Client: A glutamate near the end of a helix marks this site on a DUF1878 domain-containing protein from Priestia, and the binder is a nanobody.

The target sequence is: MDEQLLKRLDLIEYRQELLFRNDNFSRFIFQNNITRQQEEEIKELLESLAERLENNVLISKNSYETKFYEICPQSKYLYHDAENIIKSLCEDGQYIEVFIALYGGDSLKHKDYIDKLIKNNAVI

The starting nanobody is: EVQLQASGGGLVQAGGSLRLSCAASRSIKRFLSMGWYRQAPGKQRELVASILINGVTNYPDSVKGRFAISRDNAENTVYLQMNSLKPEDTAVYYCNTRRNKNEEFWGQGTQVTVSS

Predicted complex (target, then binder):
């Protein structure tokens, strides 16, 4: 009972923090009822993918999405959540190279989006 | 942290060629752009060549057609091939890279001197 109350209070404080941060990623987290622990695990997953890419180790869309839905089972019923959460970070200038590696293989589907991301972030 | 090591500079006669190399301490696959800048004494640093992660290159008119940027992902190295060199190309050349927004890294310069 006391532990359930503390968890609810932490969630309320976290959602207030997300409103204050007000970046694209925080808005996605807020809108999809993602918890603080889930956010931390998602960031660890993305950072591990960036590290693998840095070390020339293969990364794949299917492996990423499987792990994402293990972290966020509530998103399993929501269309494109695994893709959209990375896009929210890319719009804040982060993990663009990871997105390209995971989703850029289908050049027809994401080409214009990727070209805009590169153009907007490769120049001062 | 990313460290960039520029090399390949030297003294060359006008009309000659040089190839600059920029070796990165990390995989260049993550870099959104890589480029070469130069700075002559008393002048502002200027872009000489850039290559984006999607392969698009850019050159100012002063070097277009004479300089070519390329990259080798397997060697983590970016090259600048400089042909038909002129005394006006004399400068310290710096390589640069940009990974994510606000992550910019610079190499130490390599001197290029073109004698008339």
């Amino acid at each position: 009972m006391d532990e359930q109350l503390l968890k609810r209070l932490d969630l309320i404080e976290y959602r207030q923090e997300l409103l204050f941060r007000n970046d694209n990623f925080s808005r996605f987290i807020f809108q999809n009822n993602i918890t603080r622990q889930q956010e931390e695990e998602i960031k660890e997953l993305l950072e591990s993918l960036a590290e693998r890419l840095e070390n020339n180790v293969l990364i794949s869309k299917n492996s990423y999405e499987t792990k994402f839905y293990e972290i966020c089972p509530q998103s399993k019923y929501l269309y494109h959540d695994a893709e959209n959460i990375i896009k929210s970070l890319c719009e804040d200038g982060q993990y663009i190279e990871v997105f390209i590696a995971l989703y850029g293989g289908d050049s027809l589907k994401h080409k214009d989006y990727i070209d805009k991301l590169i153009k907007n972030n490769a120049v001062i | 942290e990313v460290q960039l090591q520029a090399s390949g500079g030297g003294l060359v006669q006008a009309g000659g060629s040089l190839r600059l190399s920029c070796a990165a301490s990390r995989s260049i696959k993550r870099f959104l752009s890589m480029g070469w800048y130069r700075q002559a004494p008393g002048k502002q640093r200027e872009l000489v060549a850039s290559i984006l992660i999607n392969g698009v290159t850019n050159y100012p008119d002063s070097v277009k057609g004479r300089f070519a940027i390329s990259r080798d992902n397997a060697e983590n190295t970016v090259y600048l091939q400089m042909n038909s060199l002129k005394p006006e190309d004399t400068a310290v050349y710096y390589c640069n890279t940009r990974r994510n927004k606000n992550e910019e890294f610079w190499g130490q310069g390599t001197q290029v001197t073109v004698s008339s």

How do they meet?

Consultant: That glutamate is the target's Glu54, and it faces the nanobody's CDR1 loop. CDR2 lies against target Ile118, and CDR3 reaches Ala122 in the target's tail. All structures and binding effects here are computed, not measured. Numbering is sequential along each chain, with no antibody scheme.

Client: Take Lys29 to Tyr in CDR1 with Arg99 to Asn in CDR3. Which binds more tightly, this design or the start?

Consultant: The start is predicted to, so it stays. Lys29 hydrogen-bonds to target Asn56, and Arg99 grazes target Glu54. The changed nanobody cannot be placed reliably, and neither change can be blamed alone.

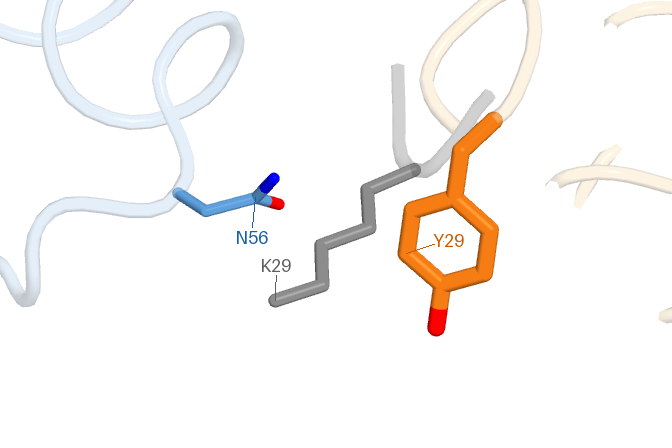
Lys29 to Tyr beside target Asn56, with the old side chain gray, the new one orange and the target's residues blue. Throughout, dashed lines are the polar contacts of just the one model drawn; a bond that most other predictions lack is treated as absent in the text.

Client: Is Arg30 to Ser, in CDR1, harmful or helpful?

Consultant: Very helpful in the prediction, and it is carried forward. Arginine lies against target Leu53 and forms salt bridges with Glu54 and Glu97, whereas serine keeps only the Leu53 contact. However, binder Ser27 gains a backbone hydrogen bond to target Glu54, Leu32 reaches target Ala122, and Arg99 meets target Glu97. Removing the arginine may let the loops settle better, outweighing its salt bridges.

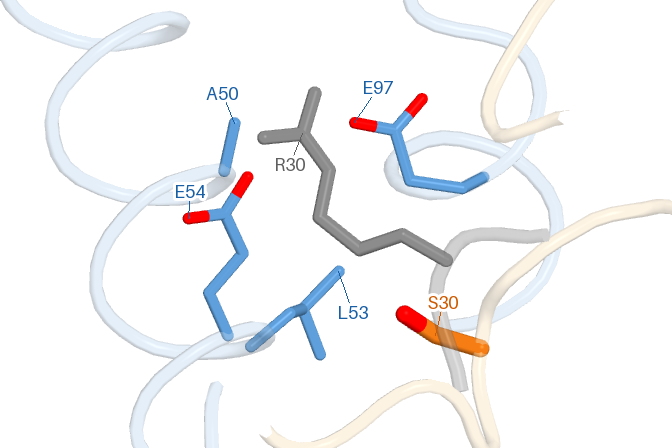
Arg30 to Ser, with target Ala50, Leu53, Glu54 and Glu97.

Client: Does Arg98 to Glu, in CDR3, compromise recognition of the target?

Consultant: Yes, predicted recognition suffers badly, so arginine stays. Glutamate keeps the contact with target Ala122 and adds a hydrogen bond to the neighboring Val123 backbone, so the contacts don't explain the loss. A negative charge may be unwelcome against this acidic site.

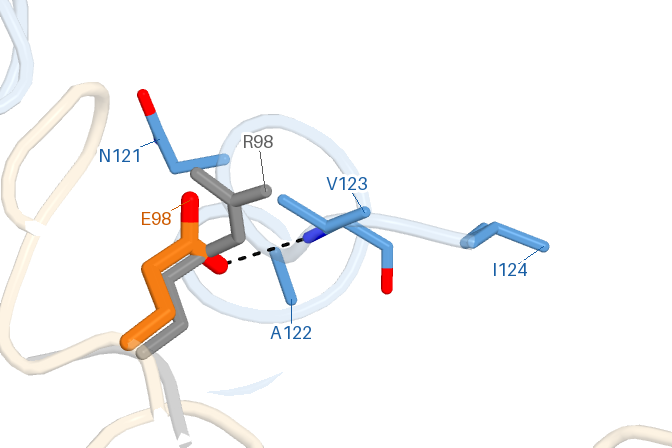
Arg98 to Glu, with target Asn121 through Ile124.

Client: Compare Asn54 to Ser, in CDR2, with the best design so far. Which binds more tightly?

Consultant: Neither; they are predicted to be equivalent, and asparagine stays. It rests against target Ile118, while the shorter serine finds no lasting partner. That particular contact seems to contribute little.

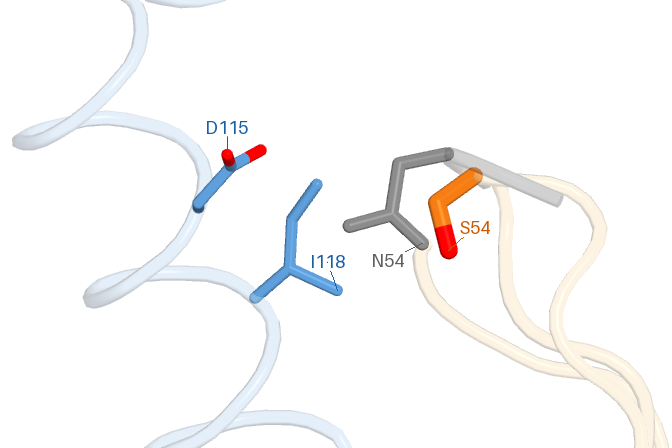
Asn54 to Ser, with target Asp115 and Ile118.

Client: Is Arg26 to Lys, in CDR1, harmful or helpful?

Consultant: Helpful, by the prediction, so lysine joins Ser30 in the best design so far. Arginine forms salt bridges with target Glu51 and Glu54, while lysine, though also positive, simply lies against Glu54. These contacts don't account for the gain.

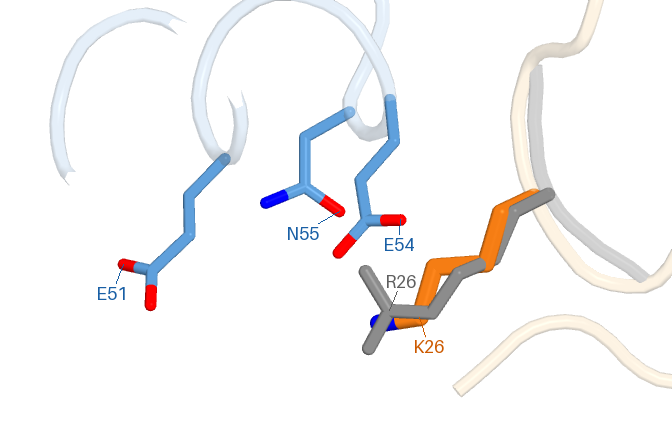
Arg26 to Lys, with target Glu51, Glu54 and Asn55.

Client: Does Ser33 to Trp, in CDR1, compromise recognition?

Consultant: Yes, the predicted loss is large, and serine stays. Serine only brushes target Ala122. Tryptophan presses against it, but binder Leu32 and Arg98 lose their hold on that alanine, and Asn100 leaves target Gln94. The big ring probably displaces its neighbors, a cost that new hydrogen bonds elsewhere do not repay.

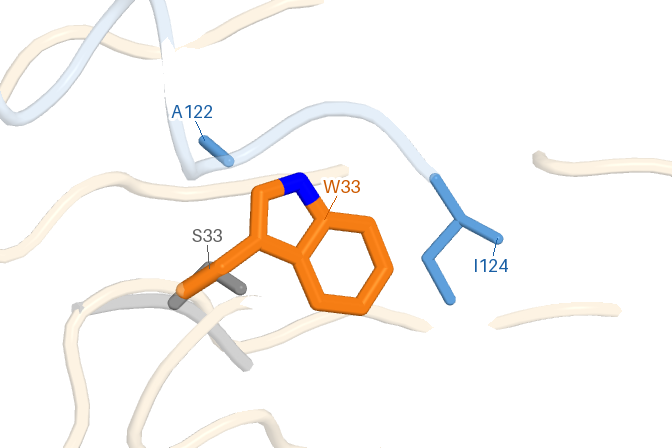
Ser33 to Trp, with target Ala122 and Ile124.

Client: Which binds more tightly, the design with Ser27 to Asp in CDR1 or the best so far?

Consultant: They look equivalent in the prediction, so serine remains. Both residues touch target Glu54 and Asn56 and bond backbone to backbone with Glu54. A main-chain bond needs no particular side chain, which may explain the tolerance.

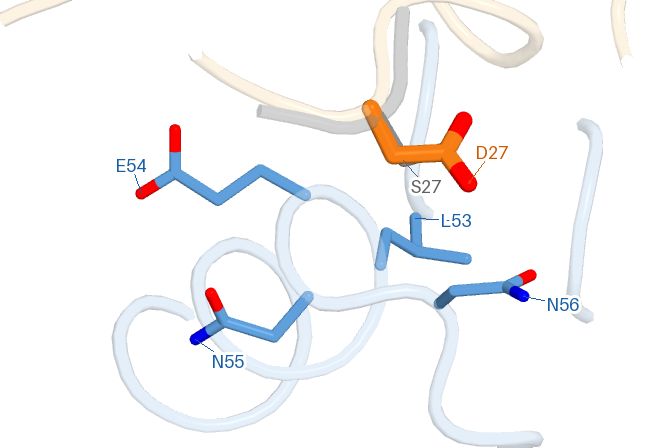
Ser27 to Asp, with target Leu53 through Asn56.

Client: Is Arg98 to Leu harmful or helpful?

Consultant: Very harmful, as modelled, and it is dropped. Leucine still meets target Ala122, but binder Ser27, Ser30 and Asn100 lose packing against target Glu54, Leu53 and Tyr95, respectively. Since a neutral replacement fares as poorly as an acidic one, arginine's positive charge or reach may help position the nanobody.

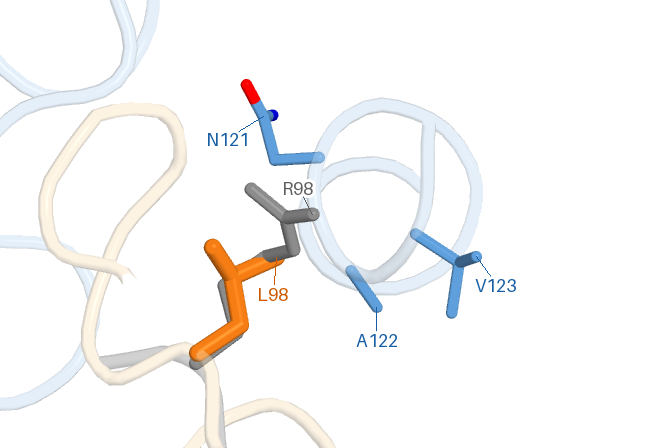
Arg98 to Leu, with target Asn121, Ala122 and Val123.

Client: Does Leu32 to Asn, in CDR1, compromise recognition?

Consultant: Yes, predicted recognition falls sharply, so leucine is kept. It nestles among target Ile96, Asn121 and Ala122, whereas the asparagine design has no dependable bound arrangement. A polar amide is probably a poor match for this largely hydrophobic patch, despite its similar size.

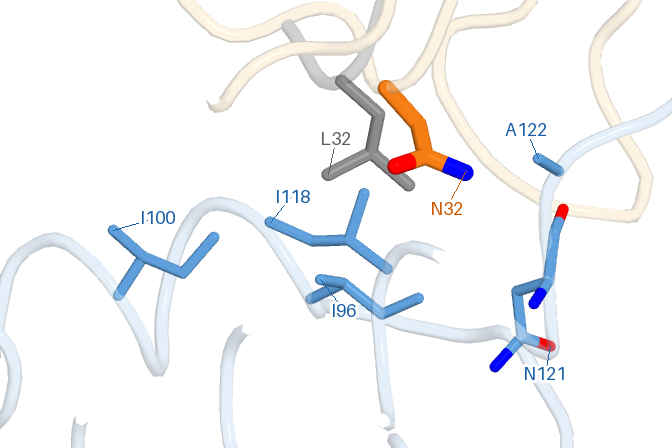
Leu32 to Asn, with target Ile96, Ile100, Ile118, Asn121 and Ala122.

Client: Compare Lys29 to Leu with the best design so far. Which holds the target more tightly?

Consultant: Neither is predicted to have the edge, and lysine stays. Leucine gives up the hydrogen bond to target Asn56 and only skims Leu53 and Glu97. Binder Ser27 bonds to Asn56 instead, and other contacts come and go, so the lysine's bond appears replaceable.

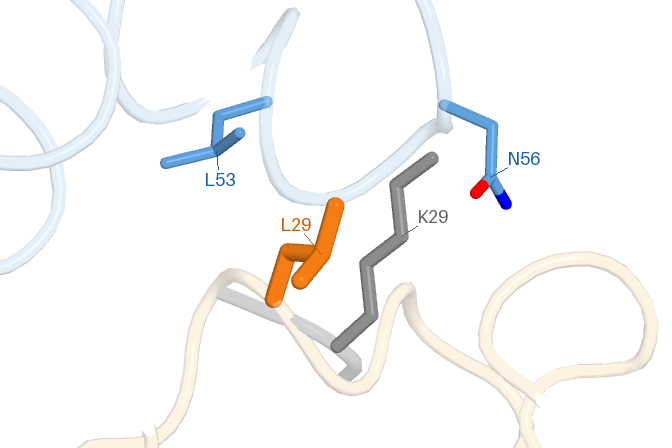
Lys29 to Leu, with target Leu53 and Asn56.

Client: Is Ser30 to Tyr, together with Lys101 to Leu in CDR3, harmful or helpful?

Consultant: Neither, according to the prediction, so the pair is not adopted. Tyrosine keeps target Leu53 and extends to the target's Glu97, Ile100 and Ala101. Leucine preserves lysine's backbone bond to target Gly93 but loses its contact with Asn121. Both changes could be neutral, or their effects could cancel.

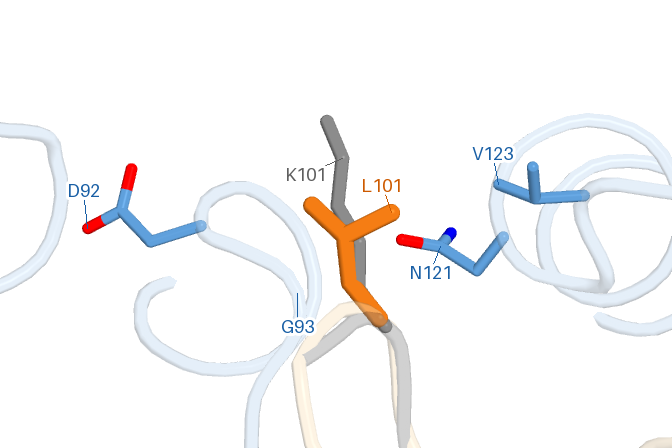
Lys101 to Leu, with target Asp92, Gly93, Asn121 and Val123.

Client: Does Phe31 to Tyr in CDR1, with Lys101 to Arg, compromise recognition?

Consultant: No, predicted recognition improves, and both are carried forward. Phenylalanine has no consistent partner, while tyrosine, with its added hydroxyl, touches and hydrogen-bonds to target Glu54. Arginine keeps the backbone bond to target Gly93 and adds hydrogen bonds to the target's Asn121 and the backbone of Glu91 and Asp92. Its broad guanidinium group suits such a cluster of oxygens, but either change could be responsible for the gain.

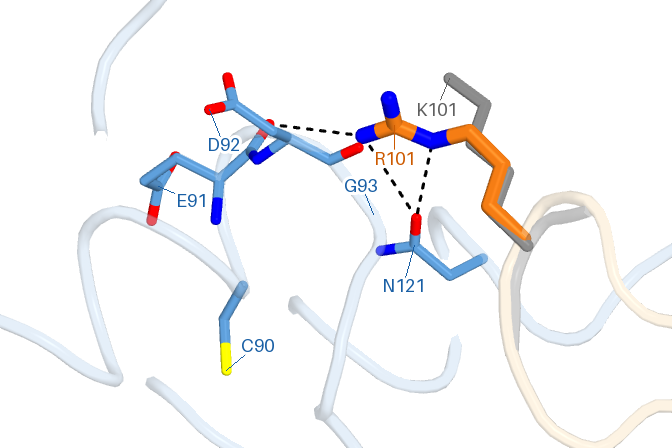
Lys101 to Arg, with target Cys90 through Gly93 and Asn121.

Client: Which binds more tightly, the design with Ser30 to Gly or the best so far?

Consultant: The best design so far is expected to, and it keeps serine. Glycine loses the contact with target Leu53 and scarcely reaches Glu97. Having no side chain, it may leave a gap or make the loop too flexible.

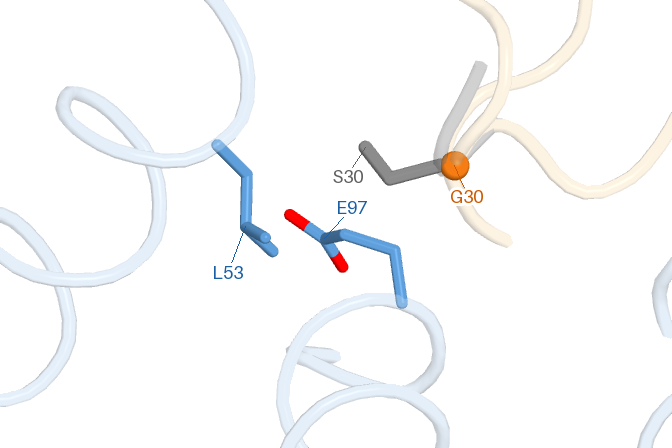
Ser30 to Gly, with target Leu53 and Glu97.

Client: Is Tyr31 to Thr with Arg98 to Pro harmful or helpful?

Consultant: Strongly harmful in the prediction, so both are discarded. Threonine loses tyrosine's bond to target Glu54, and proline touches target Val123 in place of Ala122 and Ile124. Binder Ser33 also lets go of Ala122. Threonine may be too short, and proline may distort CDR3, but their shares cannot be separated.

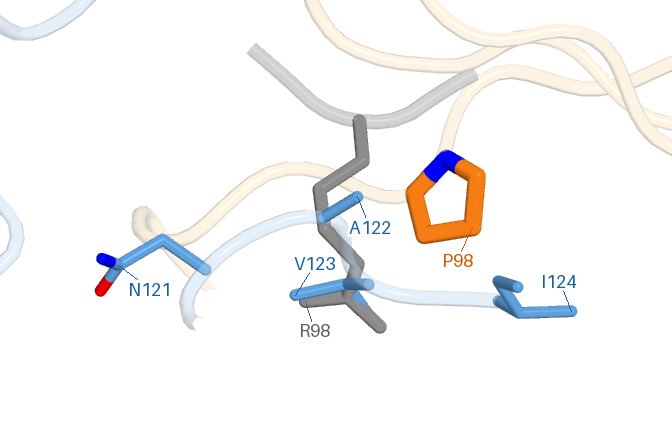
Arg98 to Pro, with target Asn121 through Ile124.

Client: Does Lys26 to Arg compromise recognition?

Consultant: No, predicted recognition is about the same, and lysine stays. In this background lysine has a salt bridge to target Glu54. Arginine keeps that, bridges to target Glu51 and hydrogen-bonds to Asn55, without benefit. Lysine's earlier advantage may therefore depend on the surrounding residues.

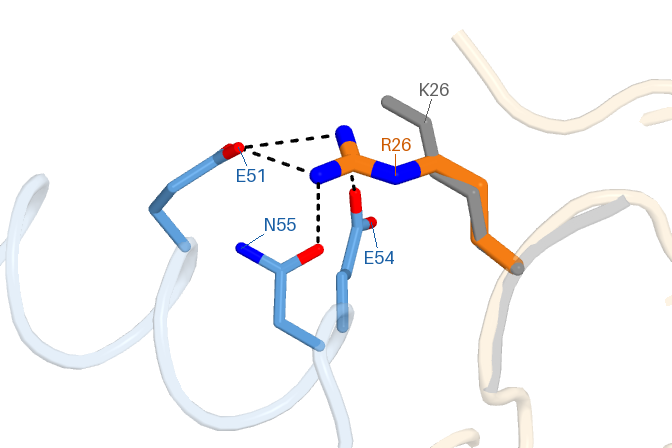
Lys26 to Arg, with target Glu51, Glu54 and Asn55.

Client: Compare Ser33 to Tyr with the best design so far. Which binds more tightly?

Consultant: The best design so far does, as computed, so serine remains. Serine now hydrogen-bonds to the backbone of target Ala122. Tyrosine lies against Ala122 and Val123 but lacks that bond, and binder Arg101 loses its bond to target Asp92. Despite gains elsewhere, an aromatic ring again seems too bulky here.

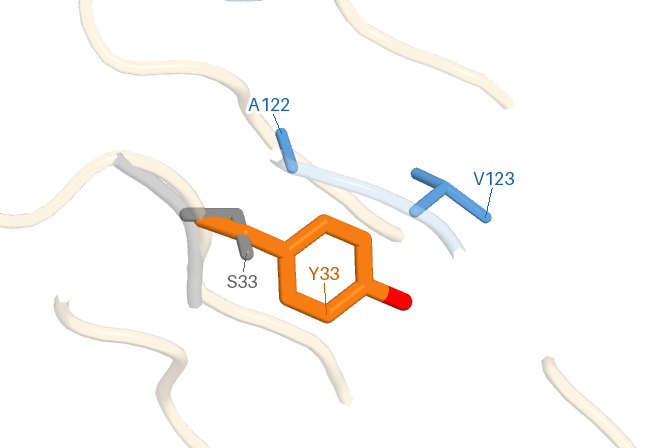
Ser33 to Tyr, with target Ala122 and Val123.

Client: Is Asn100 to Gly with Arg101 to Glu, both in CDR3, harmful or helpful?

Consultant: The prediction is severe harm, and neither is kept. Asn100 hydrogen-bonds to target Glu97 and the Ile96 backbone, while Arg101 grips the target's backbone from Glu91 to Gly93. With both replaced, no convincing complex emerges. Glycine removes the amide and glutamate brings negative charge toward acidic residues, so either could be at fault.

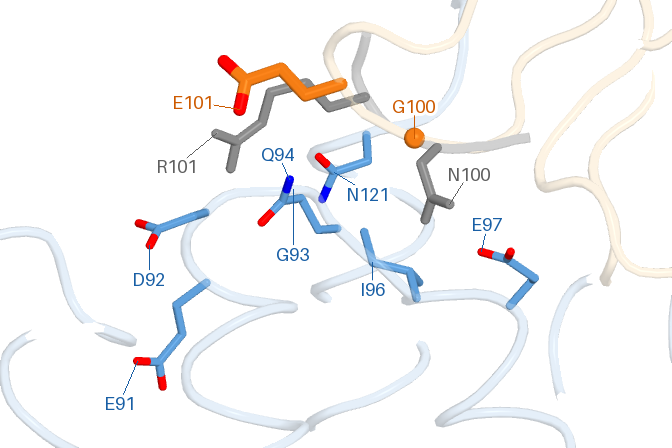
Asn100 to Gly and Arg101 to Glu, with target Glu91 through Gln94, Ile96, Glu97 and Asn121.

Client: Does Ser27 to Tyr with Asn100 to Trp compromise recognition?

Consultant: Yes, predicted recognition is much poorer, and the pair is set aside. Tyrosine retains the backbone bond to target Glu54 and also touches Asn55. Tryptophan still bonds to target Glu97 and reaches Tyr95, but loses the Ile96 backbone bond. Binder Arg99 shifts its salt bridging from target Glu54 to Glu47 and Glu97, and Arg101 loses target Asp92. This suggests that added bulk rearranges CDR3, though neither change is isolated.

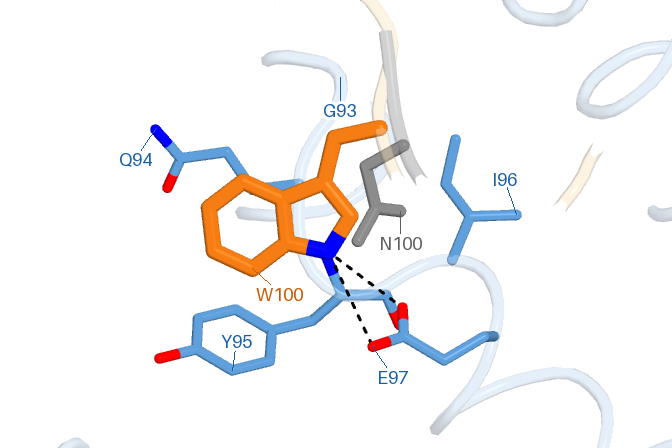
Asn100 to Trp, with target Gly93 through Glu97.

Client: Which design is best overall?

Consultant: The one combining Arg26 to Lys, Arg30 to Ser, Phe31 to Tyr and Lys101 to Arg. It is predicted to bind far better than the start, with a confidently modelled interface.

Its sequence is: EVQLQASGGGLVQAGGSLRLSCAASKSIKSYLSMGWYRQAPGKQRELVASILINGVTNYPDSVKGRFAISRDNAENTVYLQMNSLKPEDTAVYYCNTRRNRNEEFWGQGTQVTVSS

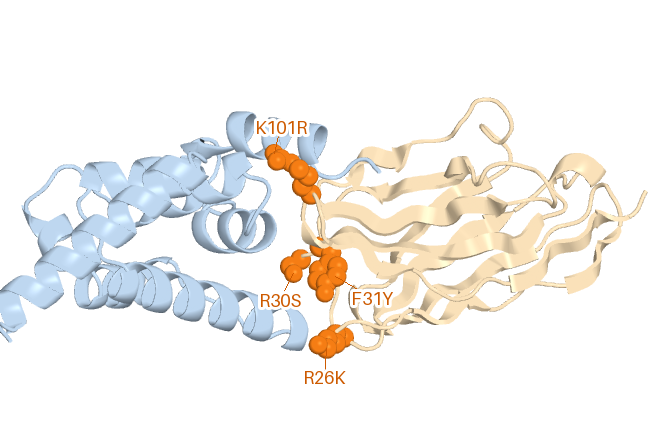
The whole final complex, with the target pale blue, the binder pale orange and the side chains that differ from the start as orange spheres.

Client: What does this target want from a binder?

Consultant: The predictions favor hydrophobic contacts surrounded by well-placed hydrogen bonds. Binder Leu32 should stay nonpolar against target Ile96 and Ala122. Nearby, binder Leu52 and Ile53 cover target Ile118, and framework Tyr37 meets target Ile124, though no design tests those positions.

In CDR1, they favor serine at 30 over arginine or glycine, and a small serine at 33 over an aromatic ring. Target Glu54 is held by the binder's Tyr31, Arg99, the backbone at 27, and lysine or arginine at 26. In CDR3, they favor Arg98 against the target's tail, with Asn100 and Arg101 bonding along the target's stretch from Glu91 to Glu97. Support for Tyr31, Asn100 and Arg101 comes only from paired changes.

Binder positions 27, 29 and 54 each tolerate the single change tried there. The predictions argue against acidic replacements at 98 and probably 101, a polar residue at 32, and bulk at 33 and possibly 100. They also warn against chasing salt bridges: even on this acidic surface, the largest predicted gain comes from giving some up.